# Exploring a minibinder interface on a DUF4254 protein

The binder covers a helical surface of its target, a DUF4254 domain-containing protein from Bacteroidota. Nonpolar and aromatic side chains lie among charged ones, many of them acidic.

Target sequence: MYLHEEGKNDPLSSEPLQQKAMEILRLVRALHDAAQADDTDLTEDTELMMEREALDILMGNALLIPGKIRANIQVEAYWLRMENAVLIKRAAMEIQSMVHQLLFRHPDWQDYADMIIEEVEQFRGLFINWVGRFDSSIDPDDGWGLFDRNT

Starting binder, 71 residues: MDFSIFSREDRRLVLLTAARRAVRRFAATGDEEILEEAERLIDEVVAVDPSAEELAAELRRELEEARRRRR

Structure prediction before any mutation:
Amino acid sequence: MYLHEEGKNDPLSSEPLQQKAMEILRLVRALHDAAQADDTDLTEDTELMMEREALDILMGNALLIPGKIRANIQVEAYWLRMENAVLIKRAAMEIQSMVHQLLFRHPDWQDYADMIIEEVEQFRGLFINWVGRFDSSIDPDDGWGLFDRNT
Amino acid sequence: MDFSIFSREDRRLVLLTAARRAVRRFAATGDEEILEEAERLIDEVVAVDPSAEELAAELRRELEEARRRRR
């Protein structure tokens, strides 16, 4: 990854949606690291693998969001921007769902899970504004028949 | 909230996030216990990271503005 794209000349460095996405990613990573430090001995085989897999899925969703936001600024077609937006929305909702599932093994993490859920709710507000900036008049037919131009 | 489960570096991030959350919750509810929590968390952010003084000052201004609106 090239750091200057996240620096002074990166168009997303001042985009509130991307800033919040990166905050969520860092919080998810912090939780991922804390969960690994807490797993010590008796769950080494099955339970550790299942929790690690759940945490990896959570991480994957948190990583997908800033990547799709960045990909979105390189496309002009409205339908493509909306497809990326749907994937971002799904990942954000899955973060909320997956962090809730971790409470079955870590009920003492309730406050932290609630914090991440609330951060995703803040992201949703920013997401709505961001999607509202897409230009729906730029909607060329791509020839795959999903968005018929005679409608 | 128990911050001891996080590494030192991650604790800074989690504390700042928790402080922002507490300020928002106080602004929405006016709950004095949340006000005290917000003040504690902002102080802890600076204690962990002295370079965050400008951010802490911004959060304190937001907190005071919220208090003023509820008087």
């Amino acid at each position: 990854m090239y750091l200057h794209e996240e620096g002074k000349n990166d168009p997303l460095s001042s985009e509130p949606l991307q800033q919040k996405a990166m905050e969520i990613l860092r919080l998810v990573r912090a939780l991922h690291d804390a969960a690994q430090a807490d797993d010590t001995d008796l769950t080494e085989d099955t339970e550790l693998m299942m929790e690690r897999e759940a945490l990896d899925i959570l991480m994957g969703n948190a990583l997908l969001i800033p990547g799709k936001i960045r990909a979105n600024i390189q496309v002009e077609a409205y339908w493509l921007r909306m497809e990326n937006a749907v994937l971002i929305k799904r990942a954000a909702m899955e973060i909320q769902s997956m962090v809730h599932q971790l409470l079955f093994r870590h009920p003492d993490w309730q406050d932290y899970a609630d914090m991440i859920i609330e951060e995703v709710e803040q992201f949703r507000g920013l997401f709505i504004n961001w999607v509202g900036r897409f230009d729906s008049s730029i909607d060329p037919d791509d020839g795959w028949g999903l968005f018929d131009r005679n409608t | 909230m128990d911050f001891s489960i996080f590494s030192r570096e991650d604790r800074r991030l989690v504390l700042l996030t928790a402080a922002r959350r507490a300020v928002r919750r106080f602004a929405a509810t006016g709950d004095e216990e949340i006000l005290e929590e917000a003040e504690r968390l902002i102080d802890e952010v600076v204690a962990v990271d002295p370079s965050a003084e400008e951010l802490a000052a911004e959060l304190r201004r937001e907190l005071e503005e919220a208090r003023r609106r509820r008087r």

All structures and outcomes here are computed predictions, with nothing measured in a lab. Each variant is built on and compared with the template, the best design so far. Swapped positions are always the binder's.

## R to S at position 21, R to Y at position 24

Q: In the binder's first helix, R21 forms a salt bridge to target E118, and R24 to E118 and E119. Can neutral residues stand in?

A: The variant comes out far behind in the prediction, with no reliable placement. Losing charge pairing is a likely cause.

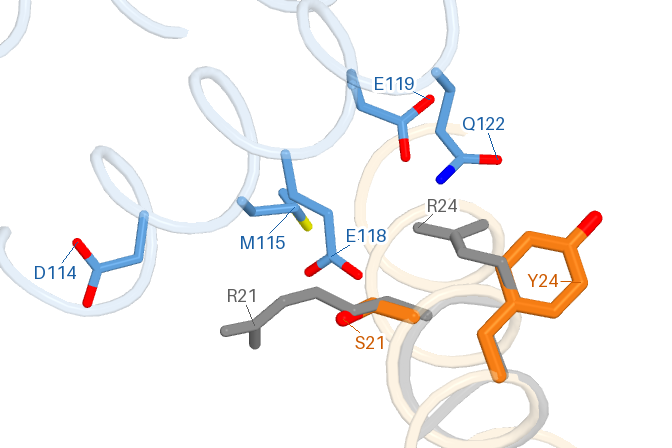
R to S at 21 and R to Y at 24, overlaid on the template near target E118 and E119, with old side chains gray, new ones orange and target residues blue. Throughout, dashed lines are the polar contacts of just the one model drawn; the description keeps to bonds found in a majority of the models.

## I to M at position 5, F to Y at position 6

Q: In the opening loop, I5 touches target A34 and W109, while F6 meets A30, A34 and Y112. How do similar side chains fare?

A: The modelled interaction gets much weaker, and the pose becomes uncertain. Tyrosine's hydroxyl may suit the nonpolar patch poorly, though either swap could be responsible.

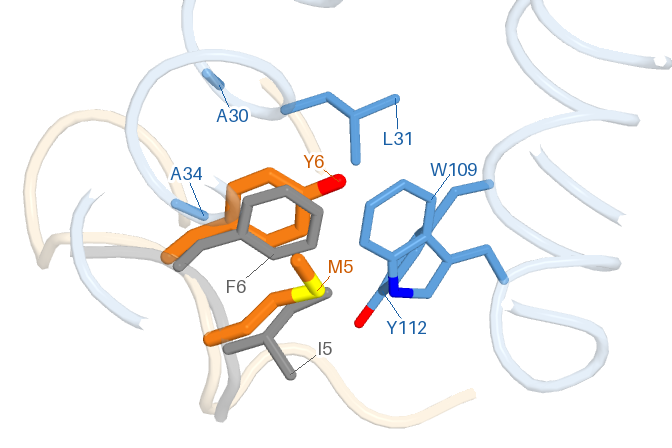
I to M at 5 and F to Y at 6, near target A34, W109 and Y112.

## V to T at position 14, T to S at position 17

Q: Along the helix, V14 rests on target Y112, and T17 on L27, M115 and E119. What does more polarity do?

A: It is predicted to impair binding severely, leaving no convincing pose. Each swap removes a methyl group, possibly thinning the hydrophobic contact.

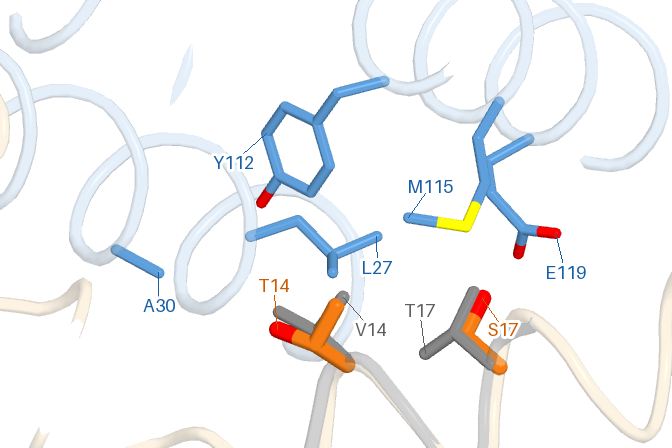
V to T at 14 and T to S at 17, overlaid near target L27, Y112 and M115.

## A to W at position 18, R to L at position 24

Q: Helix residue A18 grazes target M115, and R24 pairs with E118 and E119. What if both become large and hydrophobic?

A: The prediction puts this far behind, without a dependable pose. Crowding by tryptophan or lost salt bridges could explain it.

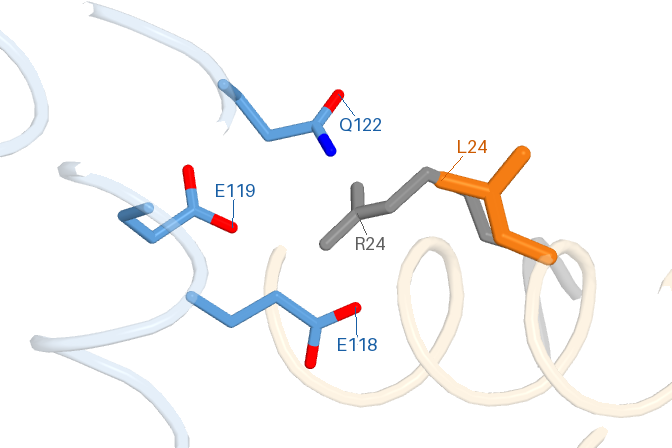
R to L at 24, overlaid near target E118, E119 and Q122.

## M to I at position 1, T to Y at position 17

Q: Terminal M1 only brushes target D111 and Y112, while T17 touches L27, M115 and E119. What do a branch and a ring change?

A: The variant comes out ahead in the prediction and becomes the template. I1 settles against target D111, Y112 and M115, and Y17 against E23 and L27, although binder L13 leaves target L27. Fuller packing at either position may explain the gain.

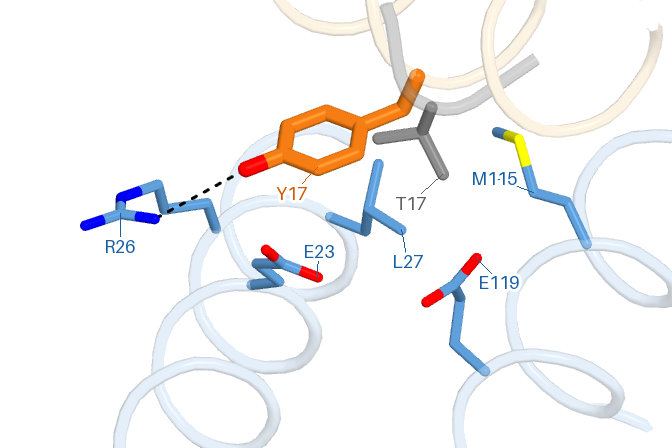
T to Y at 17, near target E23, R26 and L27.

## D to N at position 10, A to K at position 18

Q: Helix residue D10 now pairs with target R29, beside A30 and the like-charged D33, while A18 skims M115. Does a more positive face help?

A: The modelled interaction gets far weaker. N10 keeps target A30 and K18 reaches M115, but the R29 bridge disappears. Binder I1 also loses target M115, and binder R24 loses E118. These losses probably outweigh any relief from repulsion.

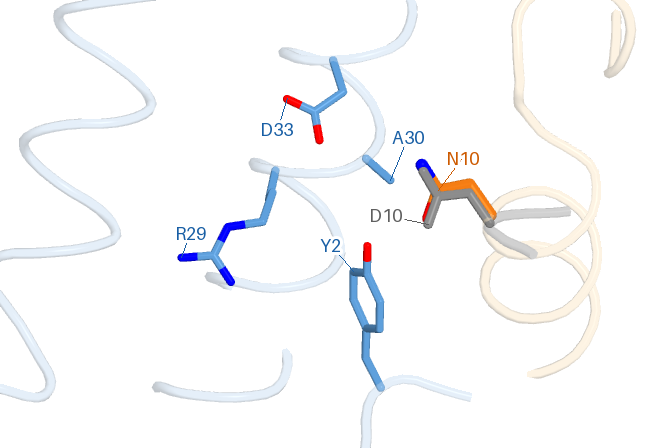
D to N at 10, near target R29, A30 and D33.

## I to V at position 1, D to T at position 10

Q: I1 covers target D111, Y112 and M115, and D10 bridges to R29. Will short, branched residues serve?

A: They are predicted to impair binding greatly, and no clear pose emerges. Valine's shorter reach and threonine's lack of charge are both suspects.

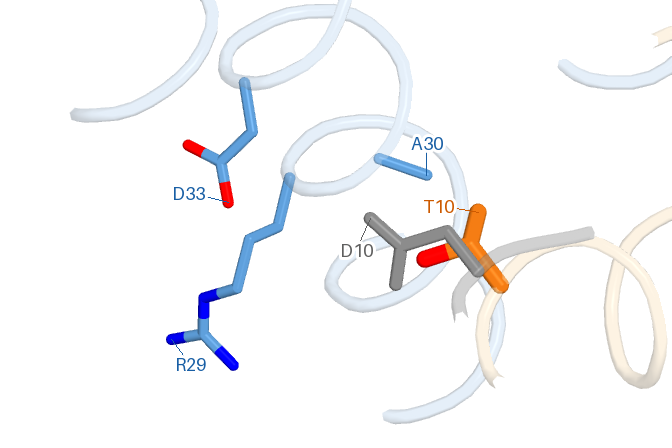
D to T at 10, near target R29 and D33.

## I to G at position 5, R to M at position 21

Q: I5 touches target A34, while R21 lies along M115 and pairs with E118. What follows from replacing them?

A: The variant falls far behind in the prediction, its placement unresolved. Methionine cannot form the salt bridge, and glycine may loosen the loop.

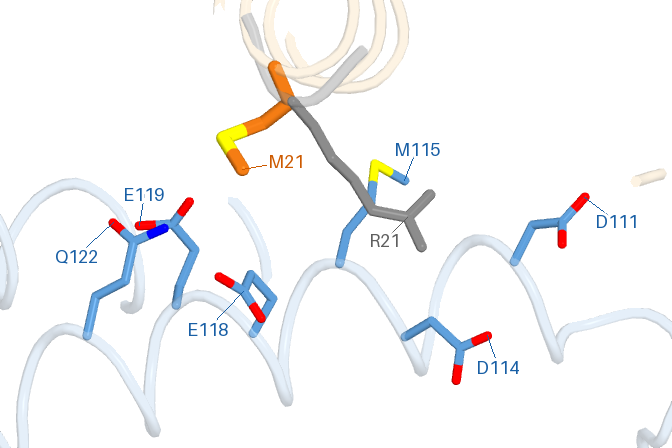
R to M at 21, near target M115 and E118.

## F to M at position 6, R to K at position 24

Q: F6 sits against target A30, A34 and Y112, and R24 bridges to E118 and E119. Is preserving hydrophobicity and charge enough?

A: The modelled interaction weakens sharply, with no trustworthy pose. Shape may matter too, whether phenylalanine's flat ring or arginine's broad tip.

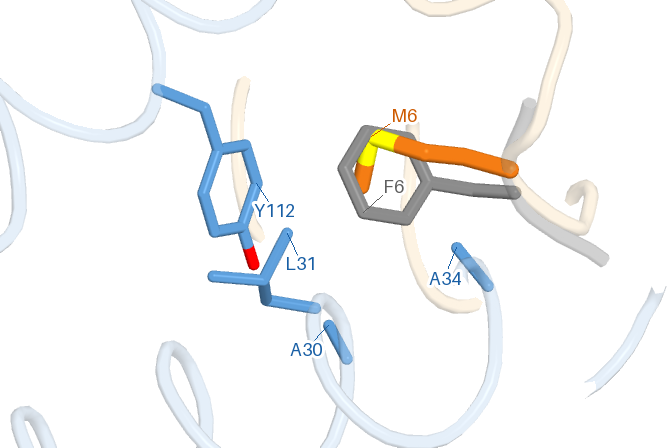
F to M at 6, near target A30, A34 and Y112.

## R to Y at position 20, R to I at position 21

Q: Helix residue R20 pairs with target E23 but lies near positive K20, and R21 pairs with target E118. What if both charges go?

A: The design lands far behind in the prediction and cannot be placed reliably. Giving up the bridges probably costs more than easing the repulsion saves.

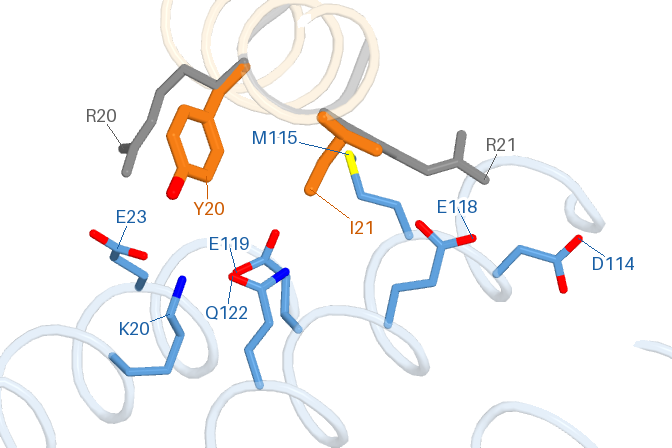
R to Y at 20 and R to I at 21, overlaid near target K20, E23 and E118.

## I to M at position 1, Y to L at position 17

Q: I1 contacts target D111, Y112 and M115, and Y17 contacts E23 and L27. How does the original methionine fare alongside leucine?

A: The pair is predicted to impair binding heavily, leaving the pose in doubt. Packing may suffer at both sites.

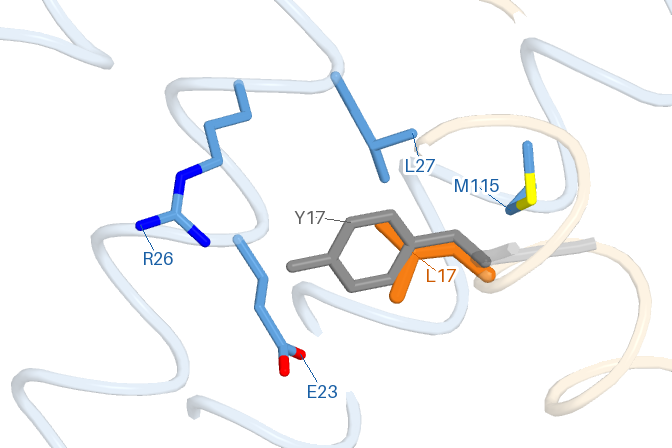
Y to L at 17, near target E23 and L27.

## F to W at position 6, V to I at position 14

Q: F6 and V14 both lean on target Y112. Is there room for larger side chains?

A: The modelled interaction becomes much weaker, with no settled arrangement. The space around target Y112 may be too tight for one or both.

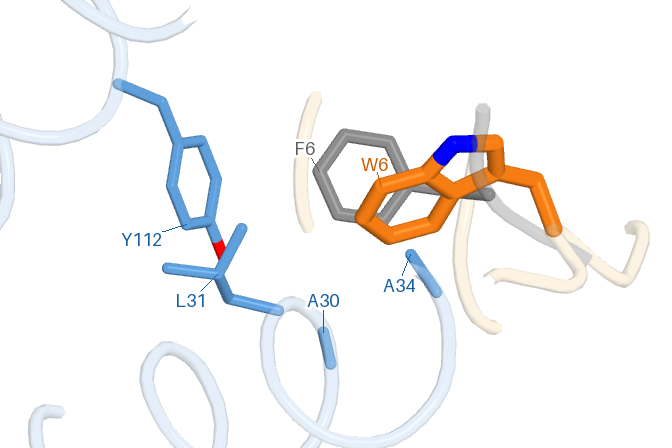
F to W at 6, overlaid near target A30, A34 and Y112.

## Y to L at position 17, A to F at position 18

Q: Y17 lies on target E23 and L27, while A18 hardly reaches M115. Can the aromatic ring move along one position?

A: This comes out behind in the prediction. L17 keeps those partners, and F18 meets target D111, Y112 and M115. Binder I1 trades target D111 and M115 for W109, suggesting competition with F18. New links from binder F6 to target L31 and binder R21 to target D111 do not compensate.

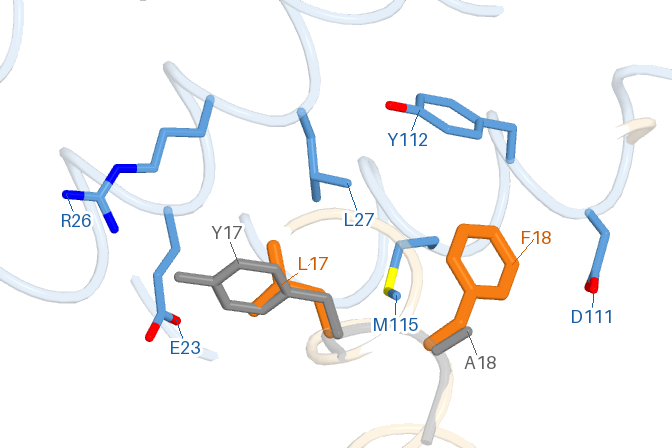
Y to L at 17 and A to F at 18, near target L27, Y112 and M115.

## Y to L at position 17, R to S at position 71

Q: Y17 touches target E23 and L27, whereas terminal R71 has no lasting contact. What happens when leucine accompanies this tail swap?

A: The modelled interaction gets far weaker. L17 retains both partners, but binder D10 loses its bridge to target R29, and binder R24 loses E118 while nearing target K20. Tyrosine may help position the helix, though a tail effect remains possible.

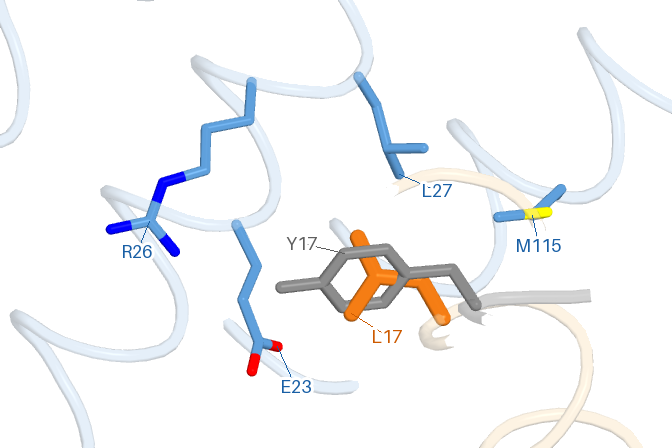
Y to L at 17, near target E23, R26 and L27.

## I to M at position 5, R to L at position 24

Q: I5 meets target A34, and R24 engages E118, E119 and Q122. How do methionine and leucine compare?

A: The prediction is about level, and the template stays. M5 rests on target W109, while L24 makes no steady contact. Binder R20 gains a bridge to target E119, perhaps covering for the missing arginine.

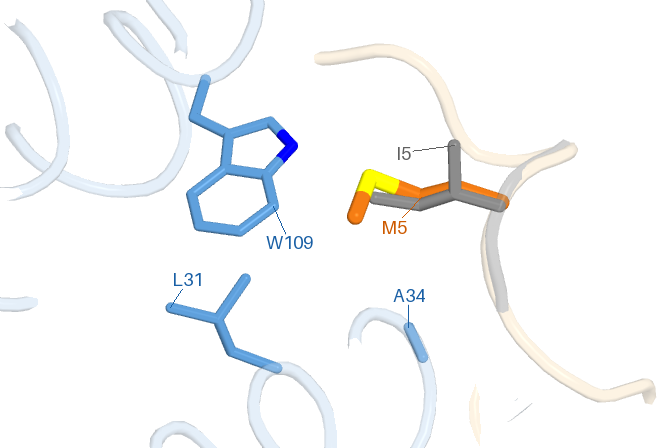
I to M at 5, near target A34 and W109.

## F to L at position 6, R to Q at position 25

Q: F6 nestles among target A30, A34 and Y112, while helix residue R25 just grazes E118. Will smaller residues do?

A: They are predicted to impair binding substantially, with no credible pose. The missing ring seems the likelier cause, though it is not tested alone.

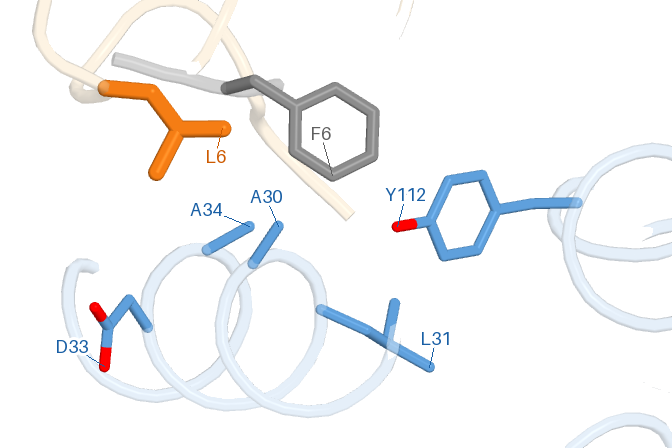
F to L at 6, overlaid near target A30, A34 and Y112.

## S to K at position 7, L to M at position 13

Q: Loop residue S7 has no steady partner, and helix residue L13 touches target R26. What do longer side chains bring?

A: The modelled interaction gets stronger, and both swaps enter the template. K7 reaches target D33 and M13 keeps R26, while binder I5 eases off target A34. Lysine may offset the neighbouring acids, or flexible methionine may fit better.

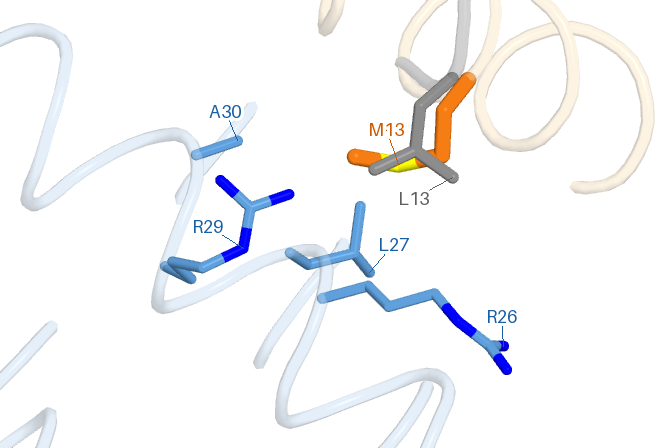
L to M at 13, near target R26 and L27.

## I to H at position 1, R to Y at position 21

Q: I1 lies against target D111, Y112 and M115, and R21 bridges to E118. Do rings suit these sites?

A: The variant comes out behind in the prediction. H1 merely brushes target Y112, and Y21 touches D114, M115 and E118 without a salt bridge. Binder D2 and F3 gain contact with target Y112, but V14 loses it, and binder Y17 loses a hydrogen bond to target R26. The rearranged loop apparently cannot repay these losses.

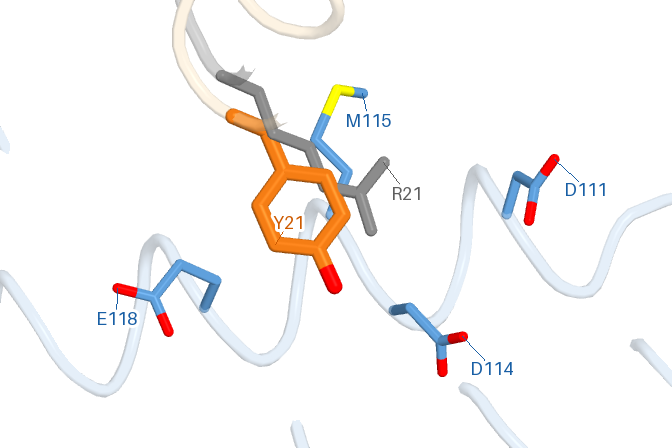
R to Y at 21, near target D114, M115 and E118.

## I to V at position 5, R to G at position 25

Q: I5 now only skims target A34 and W109, as R25 does E118. Do such peripheral residues matter?

A: The swaps are predicted to impair binding severely, leaving placement uncertain. The contacts do not explain this, though glycine might destabilize the helix.

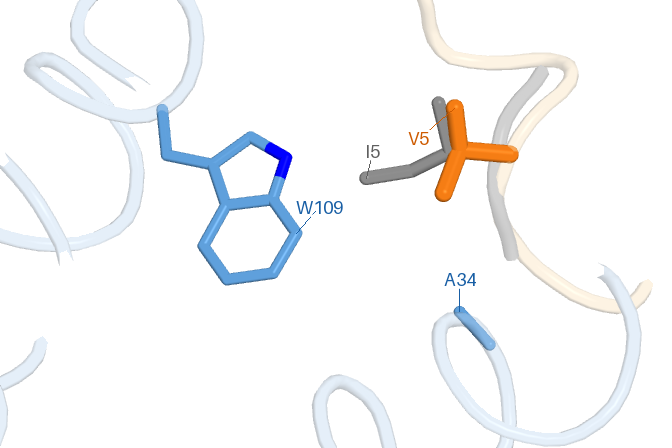
I to V at 5, near target A34 and W109.

## What this target wants

The best design carries M to I at position 1, S to K at position 7, L to M at position 13 and T to Y at position 17. It comes out far ahead of the start in the prediction, with a confidently modelled interface.

Final sequence: IDFSIFKREDRRMVLLYAARRAVRRFAATGDEEILEEAERLIDEVVAVDPSAEELAAELRRELEEARRRRR

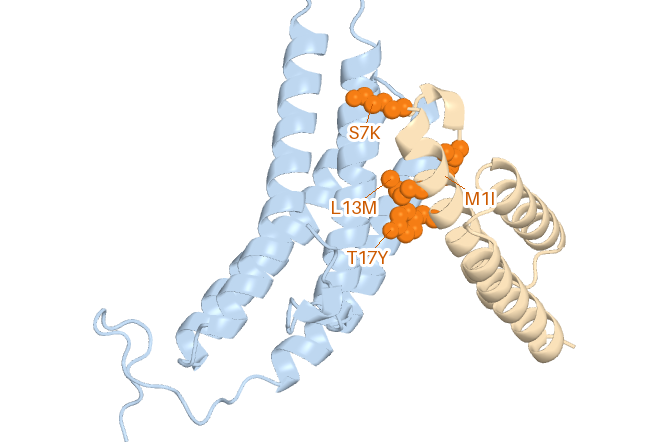
The final complex, with the target pale blue, the binder pale orange and changed side chains as orange spheres.

The predictions favor closely fitted hydrophobic residues around target Y112: binder I1, F6 and V14. Further along, they favor Y17, which covers target E23, L27 and M115 and hydrogen-bonds to R26, where binder M13 also rests. Because swaps come in pairs, individual preferences are inferences.

Around this core, they favor complementary charges. Binder K7 lies against target D33, binder D10 pairs with target R29, and binder R20, R21 and R24 pair with target E23, E118 and E119 respectively. R24 looks dispensable in one variant, where R20 takes over its bridge to target E119.

The predictions argue against replacing F6, neutralizing D10 or R21, placing leucine at position 17 or adding bulk at position 18. Even lightly engaged R25 is best kept, since both variants that replace it fall far behind.